# Reading an antibody interface with the molybdopterin synthase sulfur carrier subunit

The target is the molybdopterin synthase sulfur carrier subunit: MKTVTIRYFASIREALGTGSESLQTPAATVGALREQLMSRSDAAAQVLAASKAVRMALNQDICDADAVLSNGDEVAFFPPVTGG

The starting binder is an antibody Fv: VH: EVQLVQSGAEVKKPGESLKISCKGSGYTNSIIEDGWVRQMPGKGLEWMGIIFINDSVTRYSPSFQGQVTISADKSISTAYLQWSSLKASDTAMYYCARRLIDFDDDEEHFYWGQGTLVTVSS VL: QSVLTQPPSVSGAPGQRVTISCTGSSSNIGADNDVHWYQQLPGTAPKLLIYGNNTRPSGVPDRFSGSKSGTSASLAITGLQSEDEADYYCQSFDDSLDEVVFGGGTKLTVL

Here is the predicted structure of the unmutated complex.
């Protein structure tokens, strides 16, 4: 289990009702974390869906779903400017 | 202060190549998405495509796929829009528009360049 | 043809309230995608007026407001002034097209 900090921007923040949270997770990658978040609520499933053009950052560097998570990492989710 | 400064107006002939630029300044520690927008004379705004300057991941509007090349130089915070062979129908104003995901204030910020007028005529 | 539909023009008298509609579909505005609004004064670059459906950036007067409901969005301008004469554009993202979509623009005339 690792503890990560998650930041949500723009329409993702609005839909989830928070801009950040701290989470203990077994997720090995940013993509696995995204899937875990989607399973928690209908709102998260909708705004983080694979069909949405959501981008990710790990420790403030843009990354893809395969980026490896370590304890203490910060993950950000944001739509492209082309989305909300 | 954030500024987007585009390269100057261009007068070209059909068949010539062109590369115009959009240089950003006044920000740090951000994810930068730069979009290009065409406005033909007397018409509305048309989305051409985007690039994330940080990693050069690029996405084109289907209407412009294969018609232009969007690129970036991260080291000077500059995005480019490029034609290999201009047509008279490319005569338009071209804007860059940027969205910044700013990790210092956890907000998004939006900026427009001043525009680059491209005139293509015989 | 614009994916988002705006009226071609609206008008109002000084001091009045006007609204500009932006009609989309379930694949764009109705898919939880944000709507942004831009003001373009004659001969100038567009400026951000509203982002995230209803947020005013610093420097935009509070007489400008935005809203979103279902598959549509609306820009409201109260206390109309002659300097508000401009073209106004809405913008969102369409999940089916996988691209940015703009409205066709609305010319606001102050009578």
């Amino acid at each position: 289990m690792k503890t990560v900090t998650i930041r949500y921007f723009a329409s993702i923040r609005e839909a989830l009702g928070t801009g950040s949270e701290s989470l203990q997770t077994p997720a090995a990658t940013v993509g696995a974390l995204r899937e875990q978040l989607m399973s928690r609520s209908d709102a998260a499933a909708q705004v983080l869906a694979a069909s949405k053009a959501v981008r990710m950052a790990l420790n403030q560097d843009i990354c893809d779903a395969d980026a490896v998570l370590s304890n203490g990492d910060e993950v950000a989710f944001f739509p492209p400017v082309t989305g909300g | 202060e954030v500024q987007l400064v585009q390269s100057g107006a261009e007068v070209k002939k059909p068949g010539e190549s062109l590369k115009i630029s959009c240089k950003g300044s006044g920000y740090t520690n951000s994810i930068i998405e730069d979009g290009w927008v065409r406005q033909m004379p007397g018409k509305g705004l048309e989305w051409m495509g985007i690039i994330f300057i940080n990693d050069s991941v690029t996405r084109y509007s289907p209407s412009f796929q294969g018609q232009v090349t969007i690129s970036a130089d991260k080291s000077i915070s500059t995005a480019y829009l490029q034609w290999s062979s201009l047509k008279a129908s490319d005569t338009a104003m071209y804007y860059c528009a940027r969205r910044l995901i700013d990790f210092d204030d956890d907000e998004e910020h939006f900026y427009w360049g001043q525009g680059t007028l491209v005139t293509v005529s015989s | 043809q614009s994916v988002l539909t705006q009226p071609p023009s609206v008008s109002g008298a000084p001091g009045q309230r006007v609204t500009i509609s932006c009609t989309g579909s379930s694949s764009n505005i109705g898919a939880d995608n944000d709507v942004h609004w831009y003001q373009q004064l004659p001969g100038t670059a567009p400026k951000l007026l509203i982002y995230g459906n209803n947020t005013r950036p610093s420097g935009v007067p509070d007489r400008f407001s935005g809203s979103k409901s279902g598959t549509s969005a609306s820009l409201a301008i109260t206390g109309l002034q002659s300097e508000d004469e401009a073209d106004y554009y809405c913008q969102s993202f369409d999940d089916s097209l996988d691209e940015v979509v703009f409205g066709g623009g609305t010319k606001l005339t102050v009578l």

Structures and outcomes alike are computed, not measured, with each effect read from how predicted interfaces compare. Numbering is sequential along each chain, and binder residues are labelled heavy or light. Each trial alters the template, meaning the best design so far.

## The site

The target offers hydrophobic side chains at Phe9, Ile62 and Phe78, positive charges at Arg7, Arg13 and Lys52, a polar loop at Gln60 and Asp61, and a tail running from Pro79 to Gly84.

In the starting design, heavy Ile31, Phe52, Ile101 and Phe103 cover the hydrophobic surface. Heavy Asp106 and Glu107 form salt bridges with target Arg7 and Arg13 respectively, while heavy Glu33 and Arg99 hydrogen-bond to the tail's backbone. The light chain mainly meets target Lys52 and Ala53.

## Trial 1: light D98R

Light D98R scores level with the template and is not kept. In CDR-L3, the aspartate only grazes target Ala53, whereas arginine hydrogen-bonds to the backbone of target Ser51. The salt bridge from heavy Glu107 to target Arg13 disappears, possibly offsetting that gain.

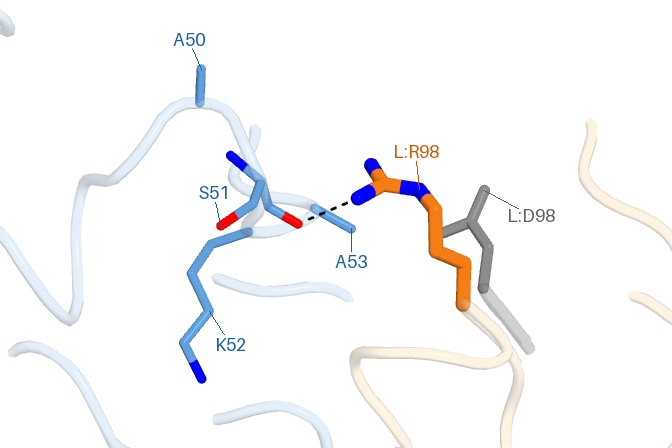
Light D98R beside target Ser51, Lys52 and Ala53, with the old side chain gray, the new one orange and target residues blue. Each close-up shows one of several predicted models, with close polar atoms joined by dashes; the description keeps to bonds found in a majority of the models.

## Trial 2: heavy D55Y

With heavy D55Y, the design scores far below the template and is dropped. The CDR-H2 aspartate rests against target Ile62, but the tyrosine variant cannot be placed reliably. The ring may be too large for this spot, although no dependable contacts confirm that.

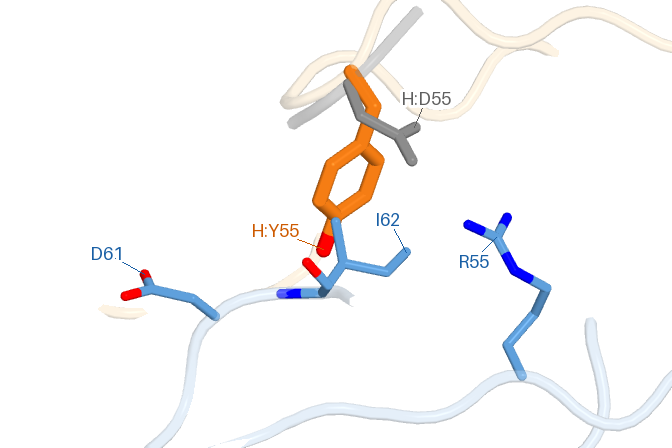
Heavy D55Y laid onto the earlier design's pose, near target Arg55, Asp61 and Ile62.

## Trial 3: heavy N54F / light S92R

The pair heavy N54F / light S92R scores about even with the template, which stands. Neither asparagine nor phenylalanine at heavy 54 in CDR-H2 holds a consistent target contact. Light Arg92 in CDR-L3 just brushes target Thr82, where serine had no stable partner. Light Tyr51 gains packing on target Gly84, while light Ala31 loses its backbone hydrogen bond to target Lys52.

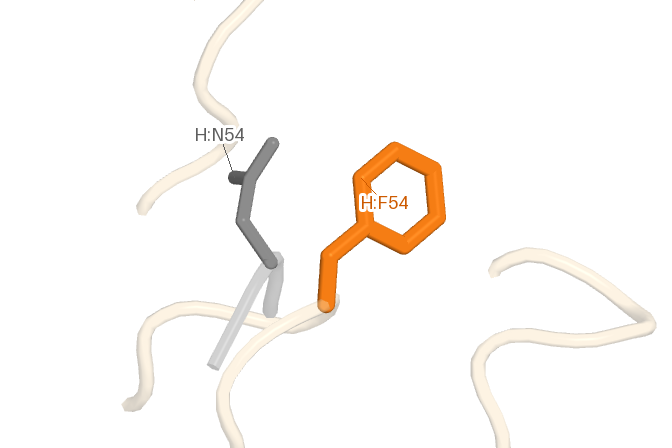
Heavy N54F, with the old binder laid onto the new pose and no target residue near enough to draw.

## Trial 4: light F93Y

Light F93Y leaves the score essentially unchanged, so phenylalanine stays. Both rings lie against target Ala53 from CDR-L3, and the added hydroxyl appears to find no useful partner.

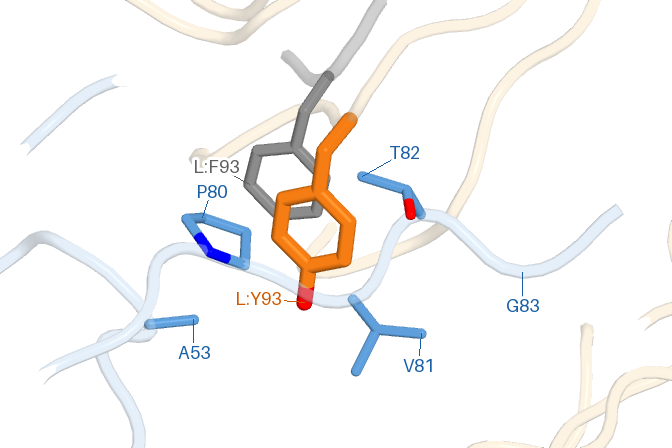
Light F93Y with target Ala53 and Pro80 through Gly83.

## Trial 5: heavy E107Y

Heavy E107Y scores above the template and is carried forward. This CDR-H3 position trades a salt bridge with target Arg13 for packing against the same residue. Arginine's flat charged group and aliphatic stem can both suit an aromatic ring.

The target's tail also gains contacts: light Asn33 packs against its Gly83 and hydrogen-bonds to its Gly84 backbone, and light Asp34 makes a backbone-to-backbone hydrogen bond with its Thr82. Packing is lost between heavy Glu33 and target Val81, and between heavy Asp55 and target Ile62. The benefit may therefore come partly from a wider adjustment of the interface.

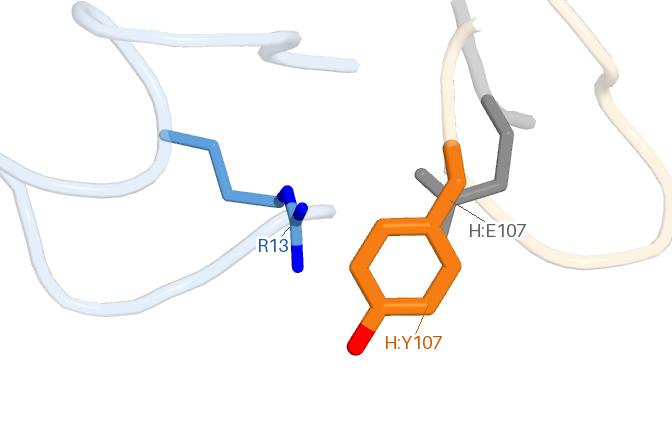
Heavy E107Y beside target Arg13.

## Trial 6: heavy D55N

The heavy D55N variant scores above the template and takes its place. Aspartate here hydrogen-bonds to the backbone of target Ile62 but presses against target Asp61, another negative charge. Asparagine keeps both the bond and the packing with nearly the same shape and no charge. Relief of repulsion is the likely gain, even though light Asn33 loses its hydrogen bond to target Gly84.

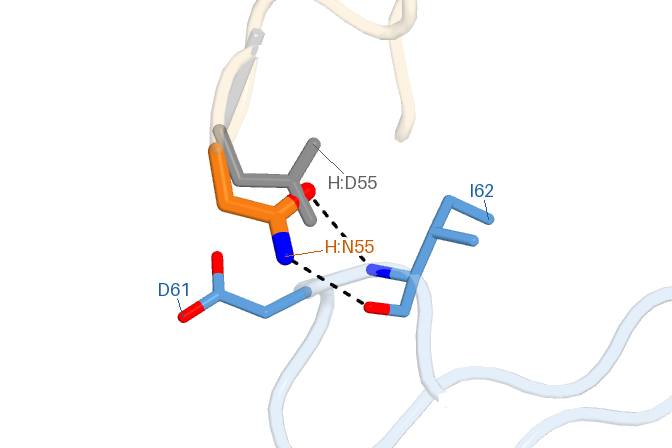
Heavy D55N beside target Asp61 and Ile62.

## Trial 7: heavy N55S

Heavy N55S scores below the template, so asparagine remains. Serine scarcely reaches target Asp61 and Ile62, giving up the packing and the hydrogen bond. Neighbouring heavy Asn54 also loses its bond to the backbone of target Gln60. Neutrality alone seems insufficient: the side chain also needs suitable reach.

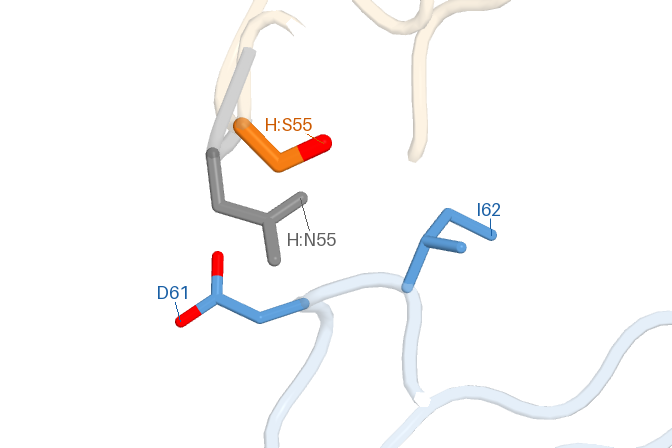
Heavy N55S beside target Asp61 and Ile62.

## Trial 8: heavy D106E

Heavy D106E scores on a par with the template and is not adopted. Either acid at this CDR-H3 position forms a salt bridge with target Arg7 and uses its backbone to hydrogen-bond to target Arg13. The extra methylene is tolerated without evident benefit.

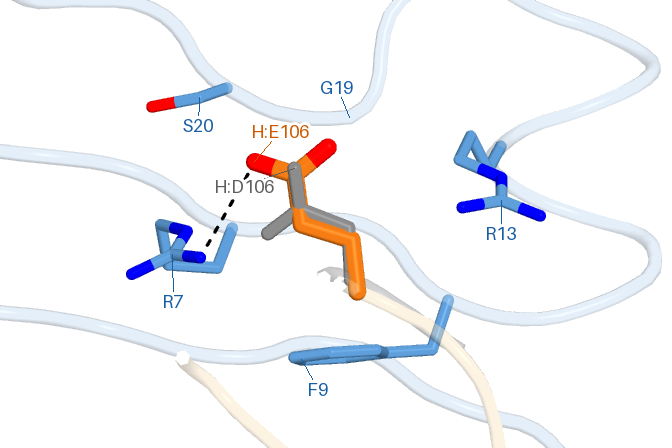
Heavy D106E among target Arg7, Phe9, Arg13, Gly19 and Ser20.

## Trial 9: heavy I101L/D106G

Together, heavy I101L/D106G score above the template, and both CDR-H3 replacements are kept. Leucine covers target Phe9 and Phe78 as isoleucine did. Glycine gives up the salt bridge with target Arg7 but retains the backbone hydrogen bond to target Arg13.

Elsewhere, heavy Asn54 and Asn55 gain packing on target Gln60 and Ile62 respectively, and heavy Tyr107 adds a hydrogen bond to target Arg13. Heavy Phe103 loses contact with target Ala76. Glycine's flexibility or leucine's shape may help the loop settle, but neither can be credited alone.

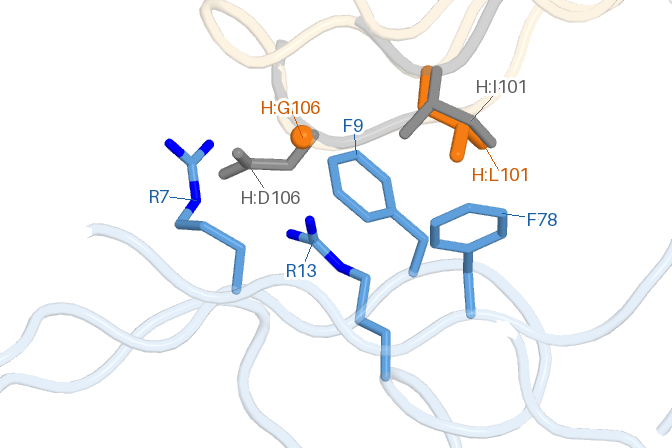
Heavy I101L/D106G with target Arg7, Phe9, Arg13 and Phe78.

## Trial 10: heavy F52Y

The score hardly moves with heavy F52Y, and the template is retained. Both rings in CDR-H2 cover target Ile62 and Phe78. Heavy Phe103 regains target Ala76 and light Asp34 meets target Gly84, but the recently gained packing of heavy Asn54 and Asn55 goes, as does a hydrogen bond from light Asn33 to target Gly84. These shifts appear to balance.

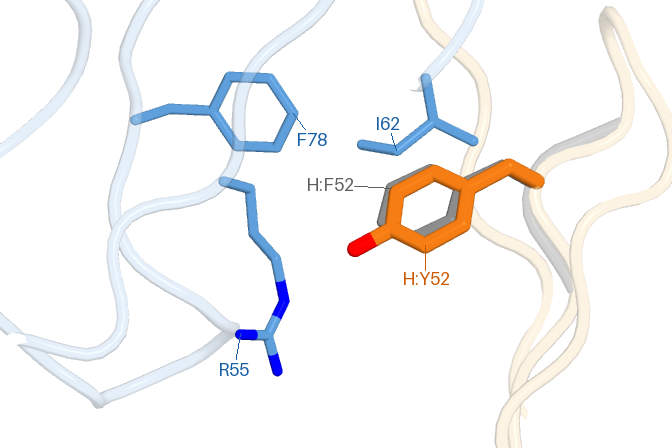
Heavy F52Y near target Arg55, Ile62 and Phe78.

## Trial 11: heavy I31N/G106R

Heavy I31N/G106R scores far below the template and is discarded. In the template, heavy Ile31 of CDR-H1 packs against target Gln60 and Phe78, and heavy Gly106 bonds through its backbone to target Arg13. The variant yields no trustworthy arrangement of the complex. A polar amide on hydrophobic surface could be responsible, as could a positive charge near target Arg7 and Arg13; this trial cannot separate them.

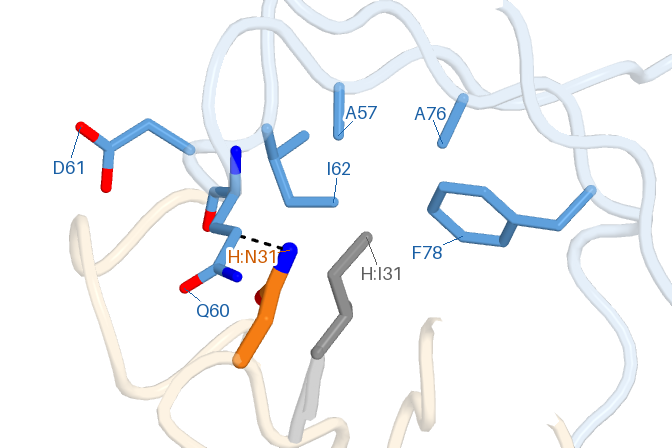
Heavy I31N with nearby target residues including Gln60, Ile62 and Phe78.

## Trial 12: heavy L101E

With heavy L101E the design scores below the template, so leucine stays. Glutamate still lies against target Phe9 and Phe78, but shielding a carboxylate from water is probably costly. The contacts that heavy Asn54, Asn55 and Tyr107 gained in trial 9 also vanish. New contacts from heavy Trp47 to target Val81 and heavy Glu108 to target Ala10 evidently do not compensate.

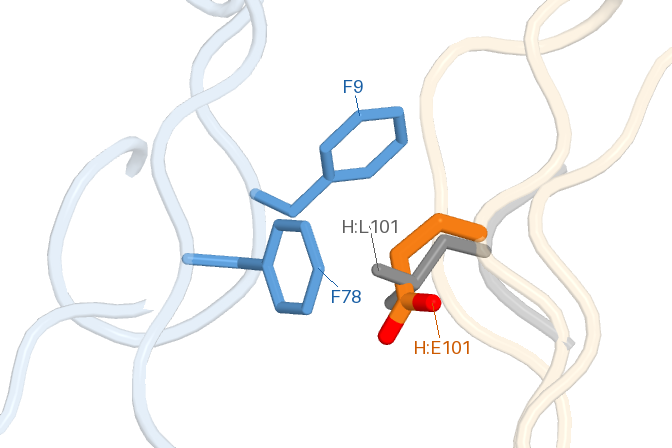
Heavy L101E beside target Phe9 and Phe78.

## Trial 13: heavy F103V/G106D

The combination heavy F103V/G106D scores below the template and is set aside. Heavy Phe103 in CDR-H3 spans target Arg7, Phe9, Gln60 and Glu74, whereas valine keeps only the packing and backbone hydrogen bond with Arg7. Heavy Asp106 restores the salt bridge to that arginine, keeps the bond to target Arg13 and touches target Gly19.

Light Asn33 loses its bond to target Gly84, and light Phe93 leaves target Ala53. Losing the broad ring at heavy 103 is a plausible cause, though it is not tested alone.

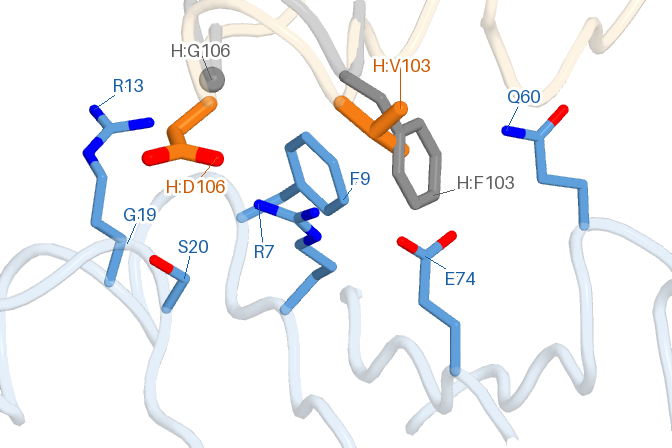
Heavy F103V/G106D with target residues including Arg7, Phe9, Arg13, Gln60 and Glu74.

## Trial 14: light Q91M

Light Q91M scores much like the template and is not retained. The CDR-L3 glutamine packs against target Thr82, while methionine only skims target Val81 and Thr82. Heavy Arg59 gains packing on target Arg55, and heavy Asn55 loses packing on target Ile62. The glutamine's contact seems to matter little.

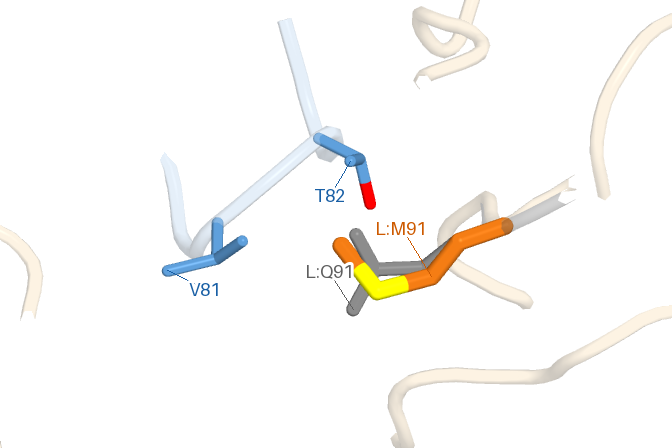
Light Q91M beside target Val81 and Thr82.

## Trial 15: heavy F103K / light D32H

Heavy F103K / light D32H scores below the template, and neither is kept. Lysine forms a salt bridge with target Glu74 and still packs against target Arg7 and Gln60. However, it brings like charge close to that arginine, and loses both the backbone bond to it and the contact with target Phe9. Light 32 in CDR-L1 merely grazes target Gly84 as either residue. The contacts point toward the lysine, without isolating it.

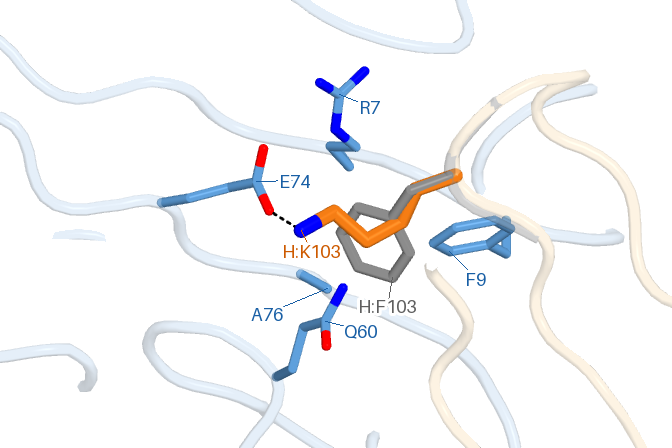
Heavy F103K among target Arg7, Phe9, Gln60, Glu74 and Ala76.

## Trial 16: heavy G106F / light N33V

A design carrying heavy G106F / light N33V scores below the template and is not adopted. Heavy Phe106 keeps the backbone bond to target Arg13 and adds packing on target Arg7, Gly19 and Ser20. In CDR-L1, valine loses asparagine's hold on target Gly83 and Gly84.

The target's tail finds other contacts, with heavy Glu33 and light His36 and Tyr38. Meanwhile, backbone bonds from light Asp34 to target Thr82 and heavy Phe103 to target Arg7 disappear, along with heavy Asn54's packing on target Gln60. Either replacement could account for the decline.

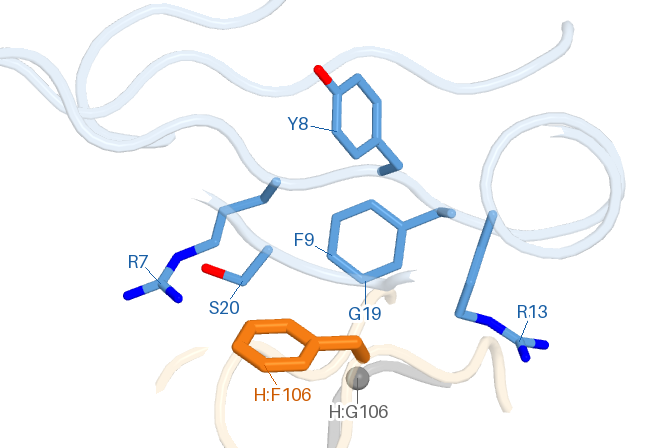
Heavy G106F with target residues including Arg7, Arg13, Gly19 and Ser20.

## The resulting design

The best design comes from trial 9. It carries heavy D55N/I101L/D106G/E107Y with an unchanged light chain, scores far above the start, and has a confidently predicted interface.

Its sequence is: VH: EVQLVQSGAEVKKPGESLKISCKGSGYTNSIIEDGWVRQMPGKGLEWMGIIFINNSVTRYSPSFQGQVTISADKSISTAYLQWSSLKASDTAMYYCARRLLDFDDGYEHFYWGQGTLVTVSS VL: QSVLTQPPSVSGAPGQRVTISCTGSSSNIGADNDVHWYQQLPGTAPKLLIYGNNTRPSGVPDRFSGSKSGTSASLAITGLQSEDEADYYCQSFDDSLDEVVFGGGTKLTVL

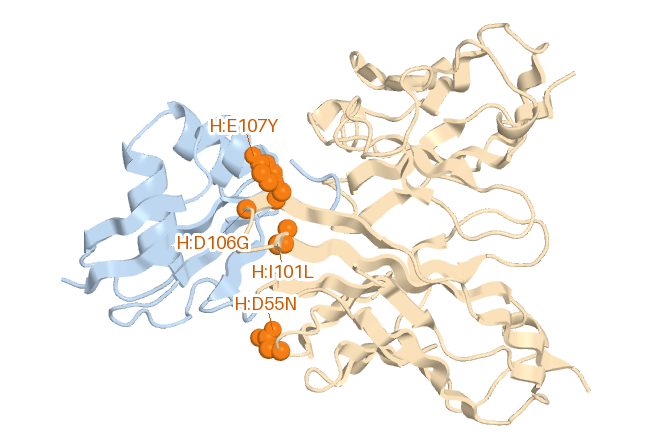
The whole complex, with the target pale blue, the binder pale orange and the replacements heavy D55N/I101L/D106G/E107Y as orange spheres.

## What this target wants

The predictions favor hydrophobic cover over target Phe9, Ile62 and Phe78: aliphatic side chains at heavy 31 and 101, and aromatic rings at heavy 52 and 103. Beside target Asp61, they favor asparagine at heavy 55, neutral yet long enough to reach the target backbone. Against target Arg13, tyrosine at heavy 107 is preferred to glutamate. Heavy 106 can contribute through its backbone alone, with glycine favored in combination with heavy Leu101.

In the modelled complex, heavy Arg99 and light Asn33, Asp34, Ser92 and Phe93 hold the target's tail, largely through hydrogen bonds involving backbone atoms, while light Asp95 pairs with target Lys52.

The predictions argue against tyrosine, serine or aspartate at heavy 55 and glutamate at heavy 101. With less certainty, because the replacements came in pairs, they also disfavor a polar heavy 31, loss of the ring at heavy 103, arginine or phenylalanine at heavy 106, and valine at light 33.